Researcher: The target is an SRPBCC family protein, with this sequence: MAFTRTATIAASPDLVFSVLSDLAGAQRWMPAIQRIDSVSPDPFRLGTSWLETRKAGNRVMQSAVSVSTFQPPSQLGLHVEAKAMKGDLSFQLAPKSAGTEVTYEAQMWGRGLMRLMTGTINRMMAAEDNDIIDRLRTQVEGRRA

The starting design is a 65-residue minibinder: SAAENRARFERAKQDPMFRAMFSQWKAMKRLARERGDDSEEAKDPVAAVASMIKERYGVVLGDND

Modelled complex:
Amino acid sequence: MAFTRTATIAASPDLVFSVLSDLAGAQRWMPAIQRIDSVSPDPFRLGTSWLETRKAGNRVMQSAVSVSTFQPPSQLGLHVEAKAMKGDLSFQLAPKSAGTEVTYEAQMWGRGLMRLMTGTINRMMAAEDNDIIDRLRTQVEGRRA
Amino acid sequence: SAAENRARFERAKQDPMFRAMFSQWKAMKRLARERGDDSEEAKDPVAAVASMIKERYGVVLGDND
């Protein structure tokens, strides 16, 4: 079951996309990320990949992330692979008179026996990412200043 | 203690997410047992869900649950 959030950010799609594609800045608005390693060579593009270490409660989880959709400034898709789960995340950016309408979509599912947990995994992710566009907005606004 | 764990369990049963996680944990254990599967691939998910339940609700699950 996919989780969706939509909100408008008072900035151009190009500026919003630049924040989404800035791995060096990712921890500033996604504090669950502890480390980003093994980043593929520049530039950021379709097929860019990295290893991402996240704190989830008392556990530390590592995943392989890759750019699965890359259509700047309108669309960024990410694929996530980890031992116990996999998933897809996307940002869609539409220009509006007040800035950019950002739609975030995310879906995870368990691997192997963890497939039984798919619904629970998505509910936990939805709670954790409930304010993801607000965090993105704050990071984007910091770049405008 | 066992009494404190039982009290936490009774409180956790009020939460629909706990009920789902507990039901899923039992199903995973049952599937592993029915297939006679003692491999780490079968045990790791069962232990992981038990750990998630403990972290979120403070409830410790055992083999008799």
């Amino acid at each position: 079951m996919a989780f969706t959030r939509t909100a408008t950010i008072a900035a151009s799609p190009d500026l919003v996309f630049s924040v989404l594609s800035d791995l060096a800045g990712a921890q500033r608005w996604m504090p669950a990320i502890q480390r980003i390693d093994s980043v593929s060579p520049d530039p950021f593009r379709l097929g860019t990949s990295w290893l991402e270490t996240r704190k989830a409660g008392n556990r530390v989880m590592q995943s392989a992330v890759s750019v699965s959709t890359f259509q700047p400034p309108s669309q960024l898709g990410l694929h996530v692979e980890a031992k116990a789960m996999k998933g897809d995340l996307s940002f869609q950016l539409a220009p509006k008179s007040a800035g950019t309408e950002v739609t975030y979509e995310a879906q995870m599912w368990g691997r192997g026996l963890m497939r039984l947990m798919t619904g629970t995994i998505n509910r936990m992710m939805a709670a954790e990412d409930n304010d993801i566009i607000d965090r993105l907005r704050t990071q984007v606004e910091g770049r405008r200043a | 203690s066992a009494a404190e764990n039982r009290a936490r369990f009774e409180r956790a049963k009020q939460d629909p997410m706990f009920r789902a996680m507990f039901s899923q944990w039992k199903a995973m254990k049952r599937l592993a047992r029915e297939r006679g599967d003692d491999s780490e691939e079968a045990k790791d998910p069962v232990a992981a869900v038990a750990s998630m339940i403990k972290e979120r609700y403070g409830v410790v699950l055992g083999d008799n649950d």

How does it sit?

Modeller: The structures and binding effects here are all computed predictions, not measurements. Binder helices 2 and 3 cover a largely hydrophobic, helical patch formed by target Leu113, Met114, Leu116, Met117, Thr120 and Met124. The binder meets it with Met17, Met21, Gln24, Met28, Pro45, Val49, Met52 and Arg56. At the edge, binder Asp44 forms a salt bridge with target Lys83.

Researcher: What does A48W do in helix 3?

Modeller: Ala48 has no lasting contact with the target. The mutant comes out ahead in the prediction and becomes the parent sequence. Trp48 lies against target Arg59 and Ala84, and binder Asp44 gains a salt bridge to that arginine. The large ring probably fills space that alanine leaves empty.

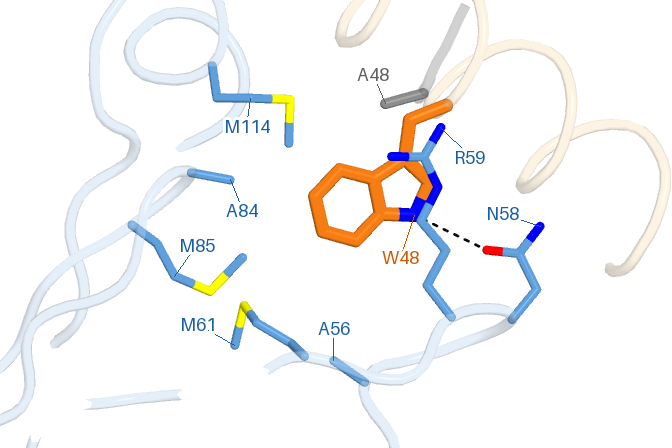
A48W, with the old side chain gray, the new one orange and target residues, including Arg59 and Ala84, blue. Here and below, any dashes link polar atoms that lie close in one sampled model; a bond that most other predictions lack is treated as absent in the text.

Researcher: And another aromatic there, W48Y?

Modeller: Trp48 spans target Arg59 and Ala84. With tyrosine, the modelled interaction gets weaker. Tyr48 touches target Arg59 and Met114 but not Ala84, suggesting that a single ring covers this site less well.

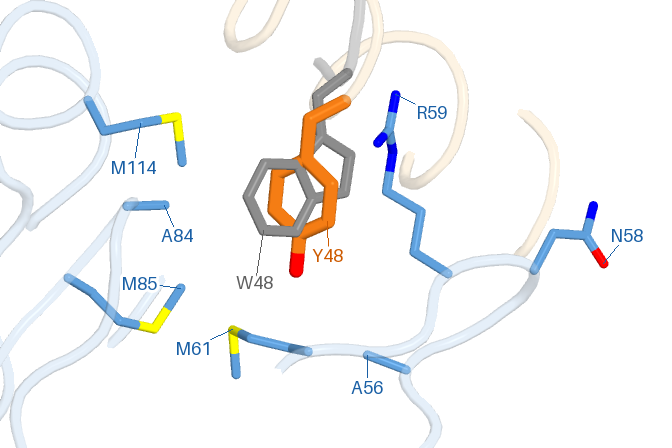
W48Y beside target Arg59, Ala84 and Met114.

Researcher: What about M52T, a turn further along?

Modeller: Met52 only grazes target Met114, Met117 and Met124. The substitution is predicted to be very damaging. Thr52 hydrogen-bonds to target Arg59 and touches Met124, but binder Asp44 trades target Arg59 for Lys83, and Trp48 loses target Ala84. A short polar residue may suit these methionines poorly and unsettle neighboring contacts.

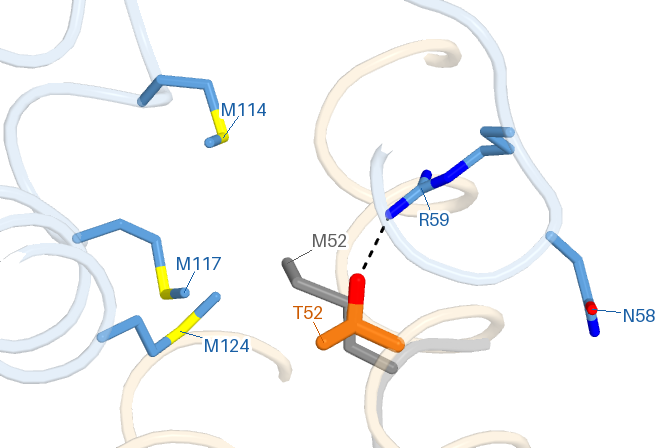
M52T with target Arg59, Met114, Met117 and Met124.

Researcher: How does R35V fare in helix 2?

Modeller: Arg35 brushes target Leu113. Valine is computed to be unfavorable and makes no consistent target contact. So faint a lost contact explains little, though valine's low helix propensity could contribute.

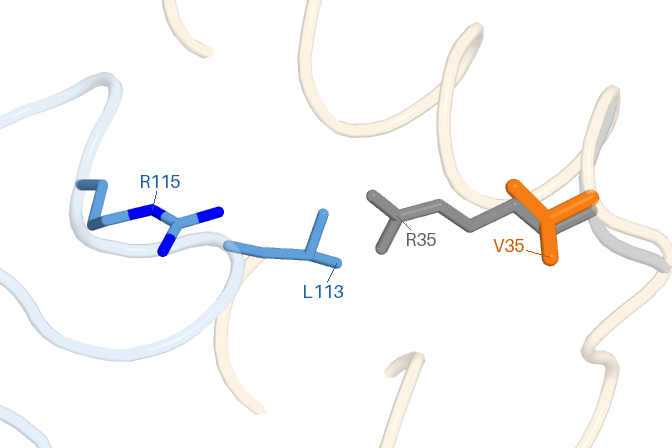
R35V near target Leu113 and Arg115.

Researcher: And M21T, in the same helix?

Modeller: Met21 rests on target Thr120 and Met124. The modelled interface deteriorates sharply. Thr21 hydrogen-bonds to target Thr120 but no longer reaches Met124, so the polar bond apparently cannot replace the hydrophobic packing.

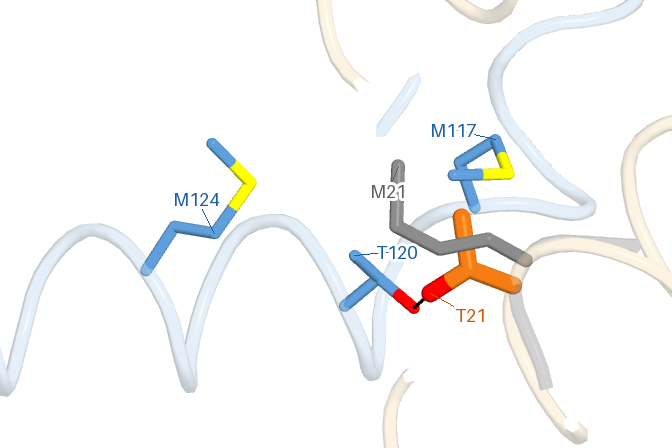
M21T facing target Met117, Thr120 and Met124.

Researcher: What happens with A27I?

Modeller: Ala27, in helix 2, has marginal contact with target Leu116. This mutant comes out far behind in the prediction. Ile27 does settle against that leucine, so the contacts do not explain the loss.

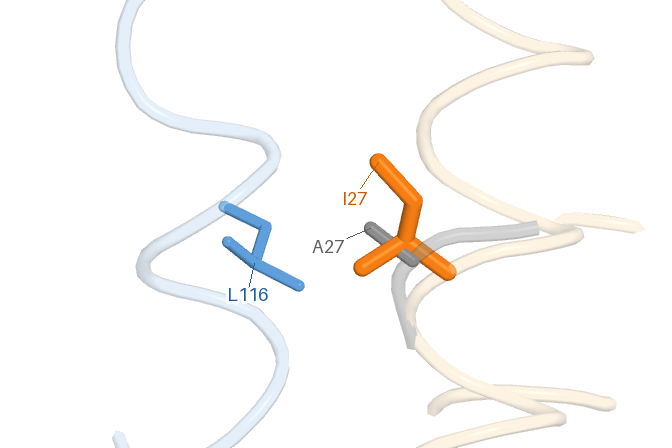
A27I next to target Leu116.

Researcher: What about a charge at position 48, W48E?

Modeller: The tryptophan leans on target Arg59 and Ala84. Glutamate is predicted to be damaging. It forms a salt bridge with target Arg59, but binder Asp44 loses its own bridge there, and binder Met28 and Leu31 lose target Leu113. Charge pairing seems a poor exchange for the ring's broad surface.

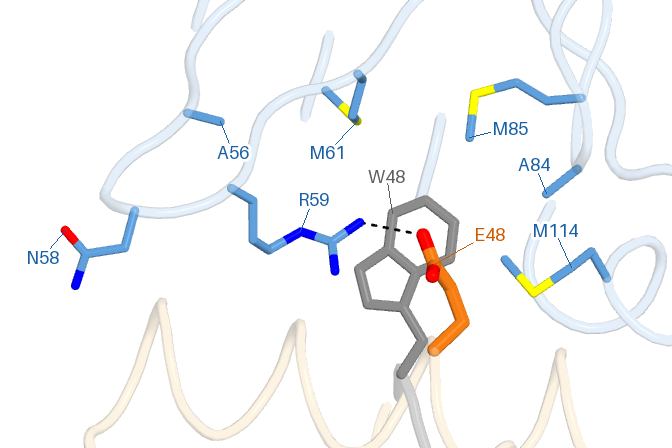
W48E beside target Arg59 and Ala84.

Researcher: And M28Y?

Modeller: Met28 reaches from helix 2 to target Leu113 and Leu116. Tyrosine is computed to be highly unfavorable. The binder cannot be placed reliably, leaving no contacts to interpret; perhaps a rigid ring fits poorly where flexible methionine sits.

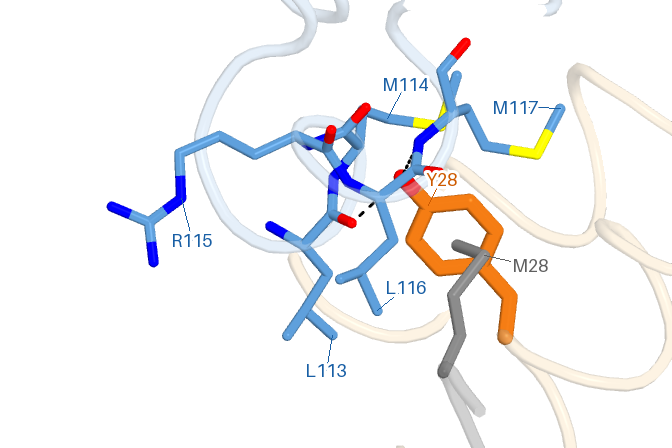
M28Y with target Leu113, Met114, Leu116 and Met117.

Researcher: What does Q24A do, a turn earlier?

Modeller: Gln24 contacts target Leu116 and Met117 and hydrogen-bonds to Thr120. The modelled interface improves, and Q24A joins A48W in the parent sequence. Ala24 keeps both hydrophobic contacts without the hydrogen bond, while binder Met28 gains target Met114. A small nonpolar residue may let the helix seat more snugly.

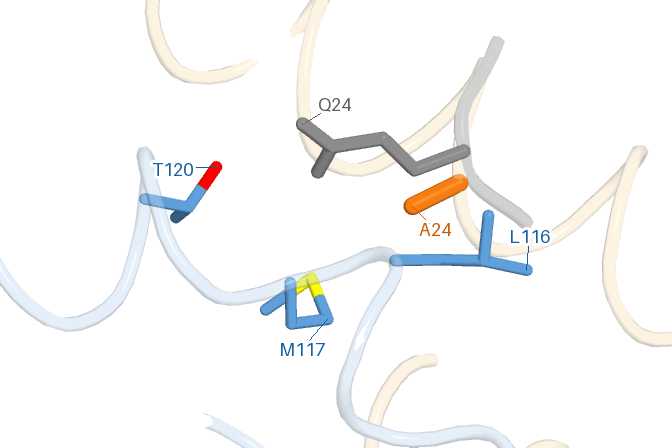
Q24A facing target Leu116, Met117 and Thr120.

Researcher: How about V49F in helix 3?

Modeller: Val49 sits against target Met117. The modelled interaction gets much weaker. Phe49 reaches target Met114, Met117 and Met124, but binder Met21 loses target Met117 and Thr120, and binder Ala24 loses target Leu116. The ring probably wedges helix 2 away from the patch.

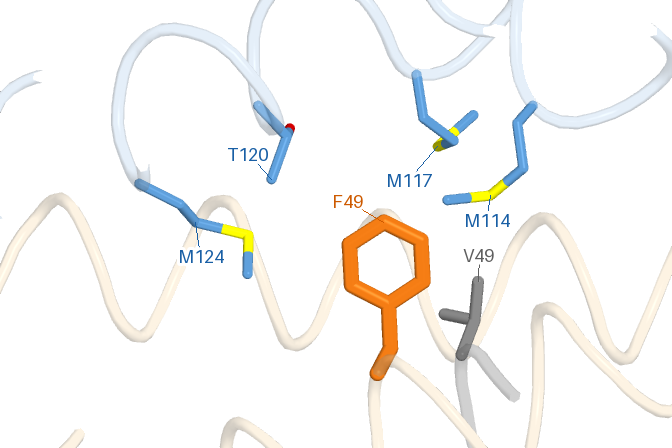
V49F among target Met114, Met117, Thr120 and Met124.

Researcher: And E55D, further along that helix?

Modeller: Glu55 touches target Gly57 and Asn58, hydrogen-bonding to the latter's backbone. Aspartate is predicted to be tolerated, with essentially no change, so the parent sequence stays. Asp55 touches only target Asn58, to which binder Ser51 gains a backbone hydrogen bond, possibly offsetting the loss.

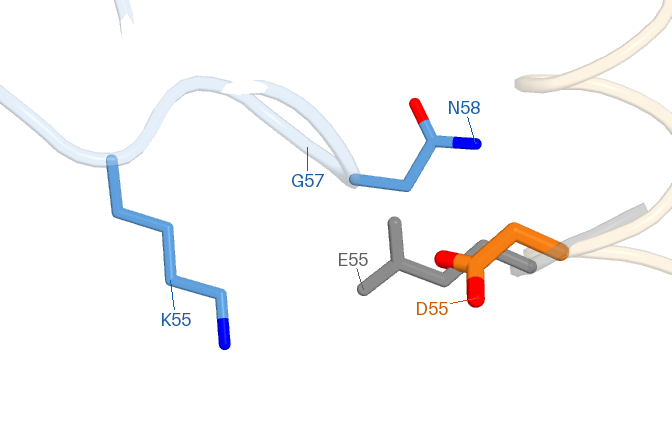
E55D near target Lys55, Gly57 and Asn58.

Researcher: What about M28F/S51N together?

Modeller: Met28 now contacts target Leu113, Met114 and Leu116, while Ser51 in helix 3 hydrogen-bonds to target Asn58. The pair is computed to be strongly unfavorable, and no dependable binding arrangement emerges. An aromatic at 28 recalls M28Y, but either substitution could be responsible.

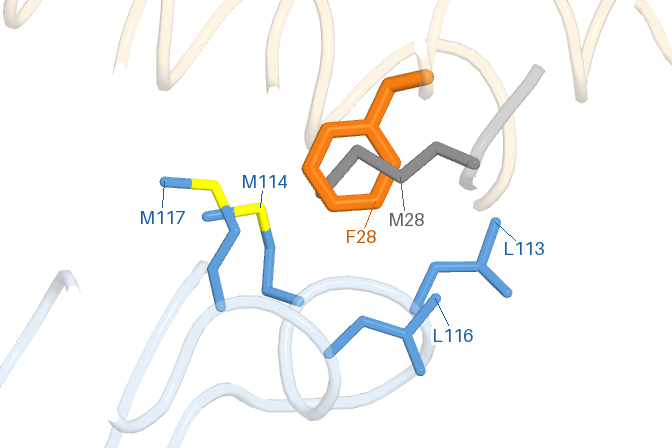
M28F with target Leu113, Met114, Leu116 and Met117.

Researcher: How does M52L compare with the parent sequence?

Modeller: Met52 here lies against target Met117 and Met124. Leucine comes out far behind in the prediction. It contacts target Ala56 and Gly57 instead, and binder Met21 loses target Met117. Together with M52T, this suggests that methionine's unbranched reach matters beyond hydrophobicity alone.

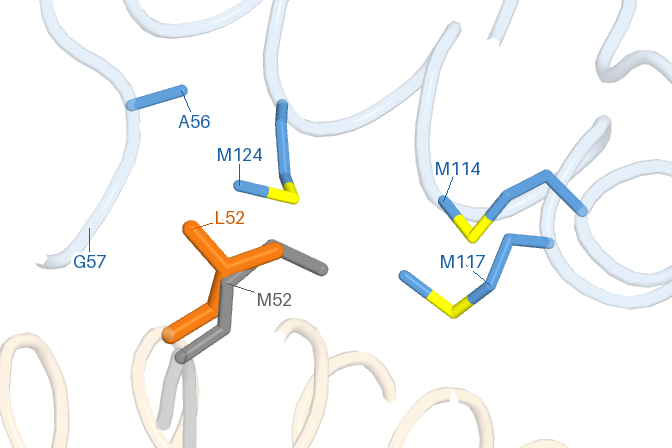
M52L with target Ala56, Gly57, Met117 and Met124.

Researcher: And L31I/E55D?

Modeller: Leu31 in helix 2 touches target Leu113, and Glu55 meets target Gly57 and Asn58. The pair is predicted to be advantageous, and both enter the parent sequence. Ile31 retains target Leu113, while Asp55 keeps only target Asn58. Since E55D alone is neutral, isoleucine's shape may help, by itself or with aspartate, though the contacts do not show how.

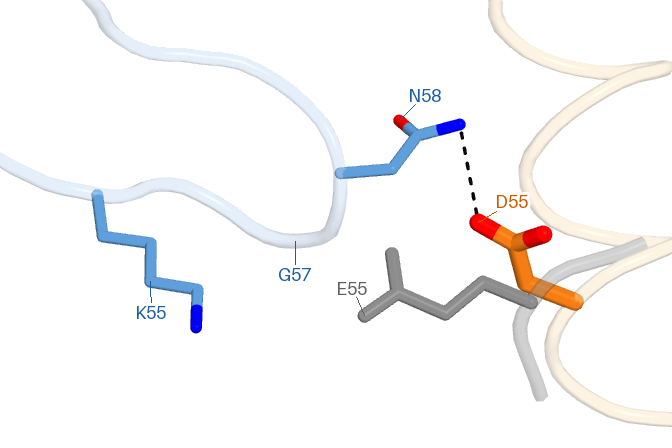
E55D, one substitution of L31I/E55D, near target Gly57 and Asn58.

Researcher: What does V46I do?

Modeller: Val46 in helix 3 makes no persistent target contact. The modelled interaction is about unchanged, and the parent sequence keeps valine. Ile46 also finds no steady partner, which probably explains why the extra carbon matters so little.

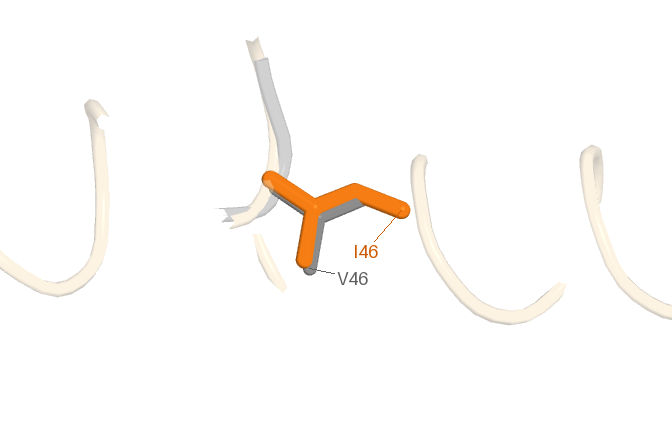
V46I, with no target residue close enough to be drawn.

Researcher: How about M28F/W48V?

Modeller: Met28 covers target Leu113, Met114 and Leu116; Trp48 covers target Arg59, Ala84 and Met114. The modelled interface deteriorates greatly. Phe28 adds target Met117, but binder Ala24 loses target Leu116. Val48 and binder Asp44 both lose target Arg59, and binder Ser51 loses its bond to target Asn58. Crowding at 28 and lost coverage at 48 are both plausible, and cannot be separated here.

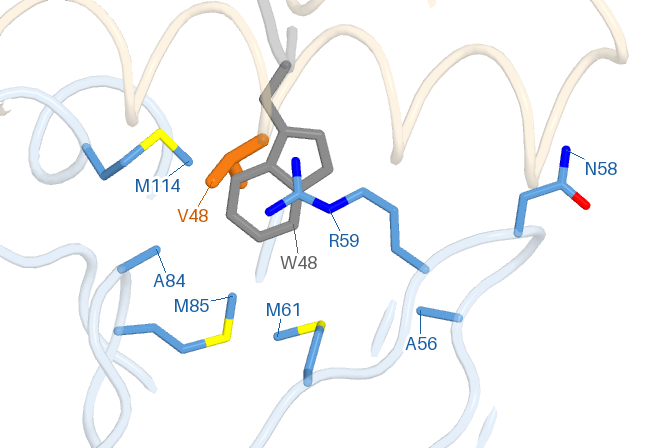
W48V beside target Arg59, Ala84 and Met114.

Researcher: And M28S/W48M?

Modeller: Again Met28 starts on target Leu113, Met114 and Leu116, and Trp48 on target Arg59, Ala84 and Met114. This mutant is predicted to be severely damaging, and its placement is uncertain. Shrinking both side chains may remove too much nonpolar surface, though neither can be blamed individually.

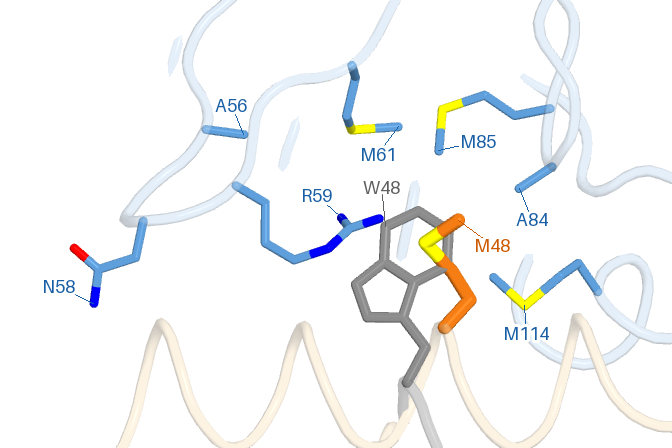
W48M with target Arg59, Ala84 and Met114.

Researcher: Which design is best overall?

Modeller: Q24A/L31I/A48W/E55D, which comes out far ahead of the start in the prediction and has a confidently modelled interface. Its sequence is: SAAENRARFERAKQDPMFRAMFSAWKAMKRIARERGDDSEEAKDPVAWVASMIKDRYGVVLGDND

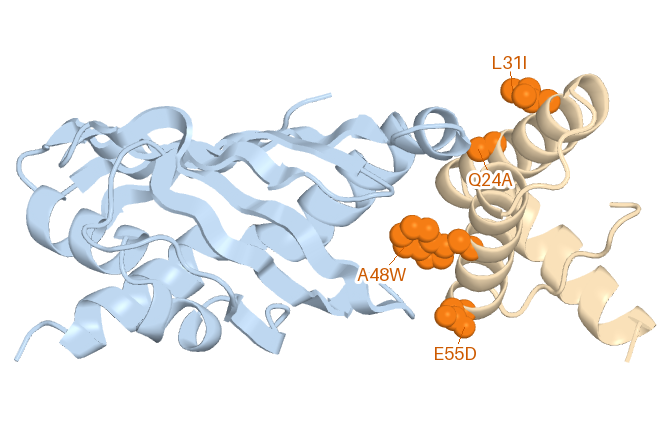
The final complex, with the target pale blue, the binder pale orange and the side chains changed by Q24A/L31I/A48W/E55D as orange spheres.

Researcher: So what does this target want from a binder?

Modeller: The predictions favor a closely fitted nonpolar face against the target's leucine- and methionine-rich patch. That means flexible methionines at binder positions 21, 28 and 52, with compact Ala24 and Val49 among them. Binder Met17, Ile31 and Pro45 complete that face, although positions 17 and 45 are untested.

Beside the patch, they favor tryptophan at binder position 48, spanning target Arg59, Ala84 and Met114, with binder Asp44 pairing with the arginine. Binder Ser51 and either acidic residue at 55 meet the target's loop residue Asn58.

They disfavor threonine at 21, threonine or leucine at 52, tyrosine or glutamate at 48, isoleucine at 27, valine at 35, phenylalanine at 49 and tyrosine, perhaps any aromatic, at 28. Here, an added hydrogen bond or salt bridge is not expected to make up for lost hydrophobic fit.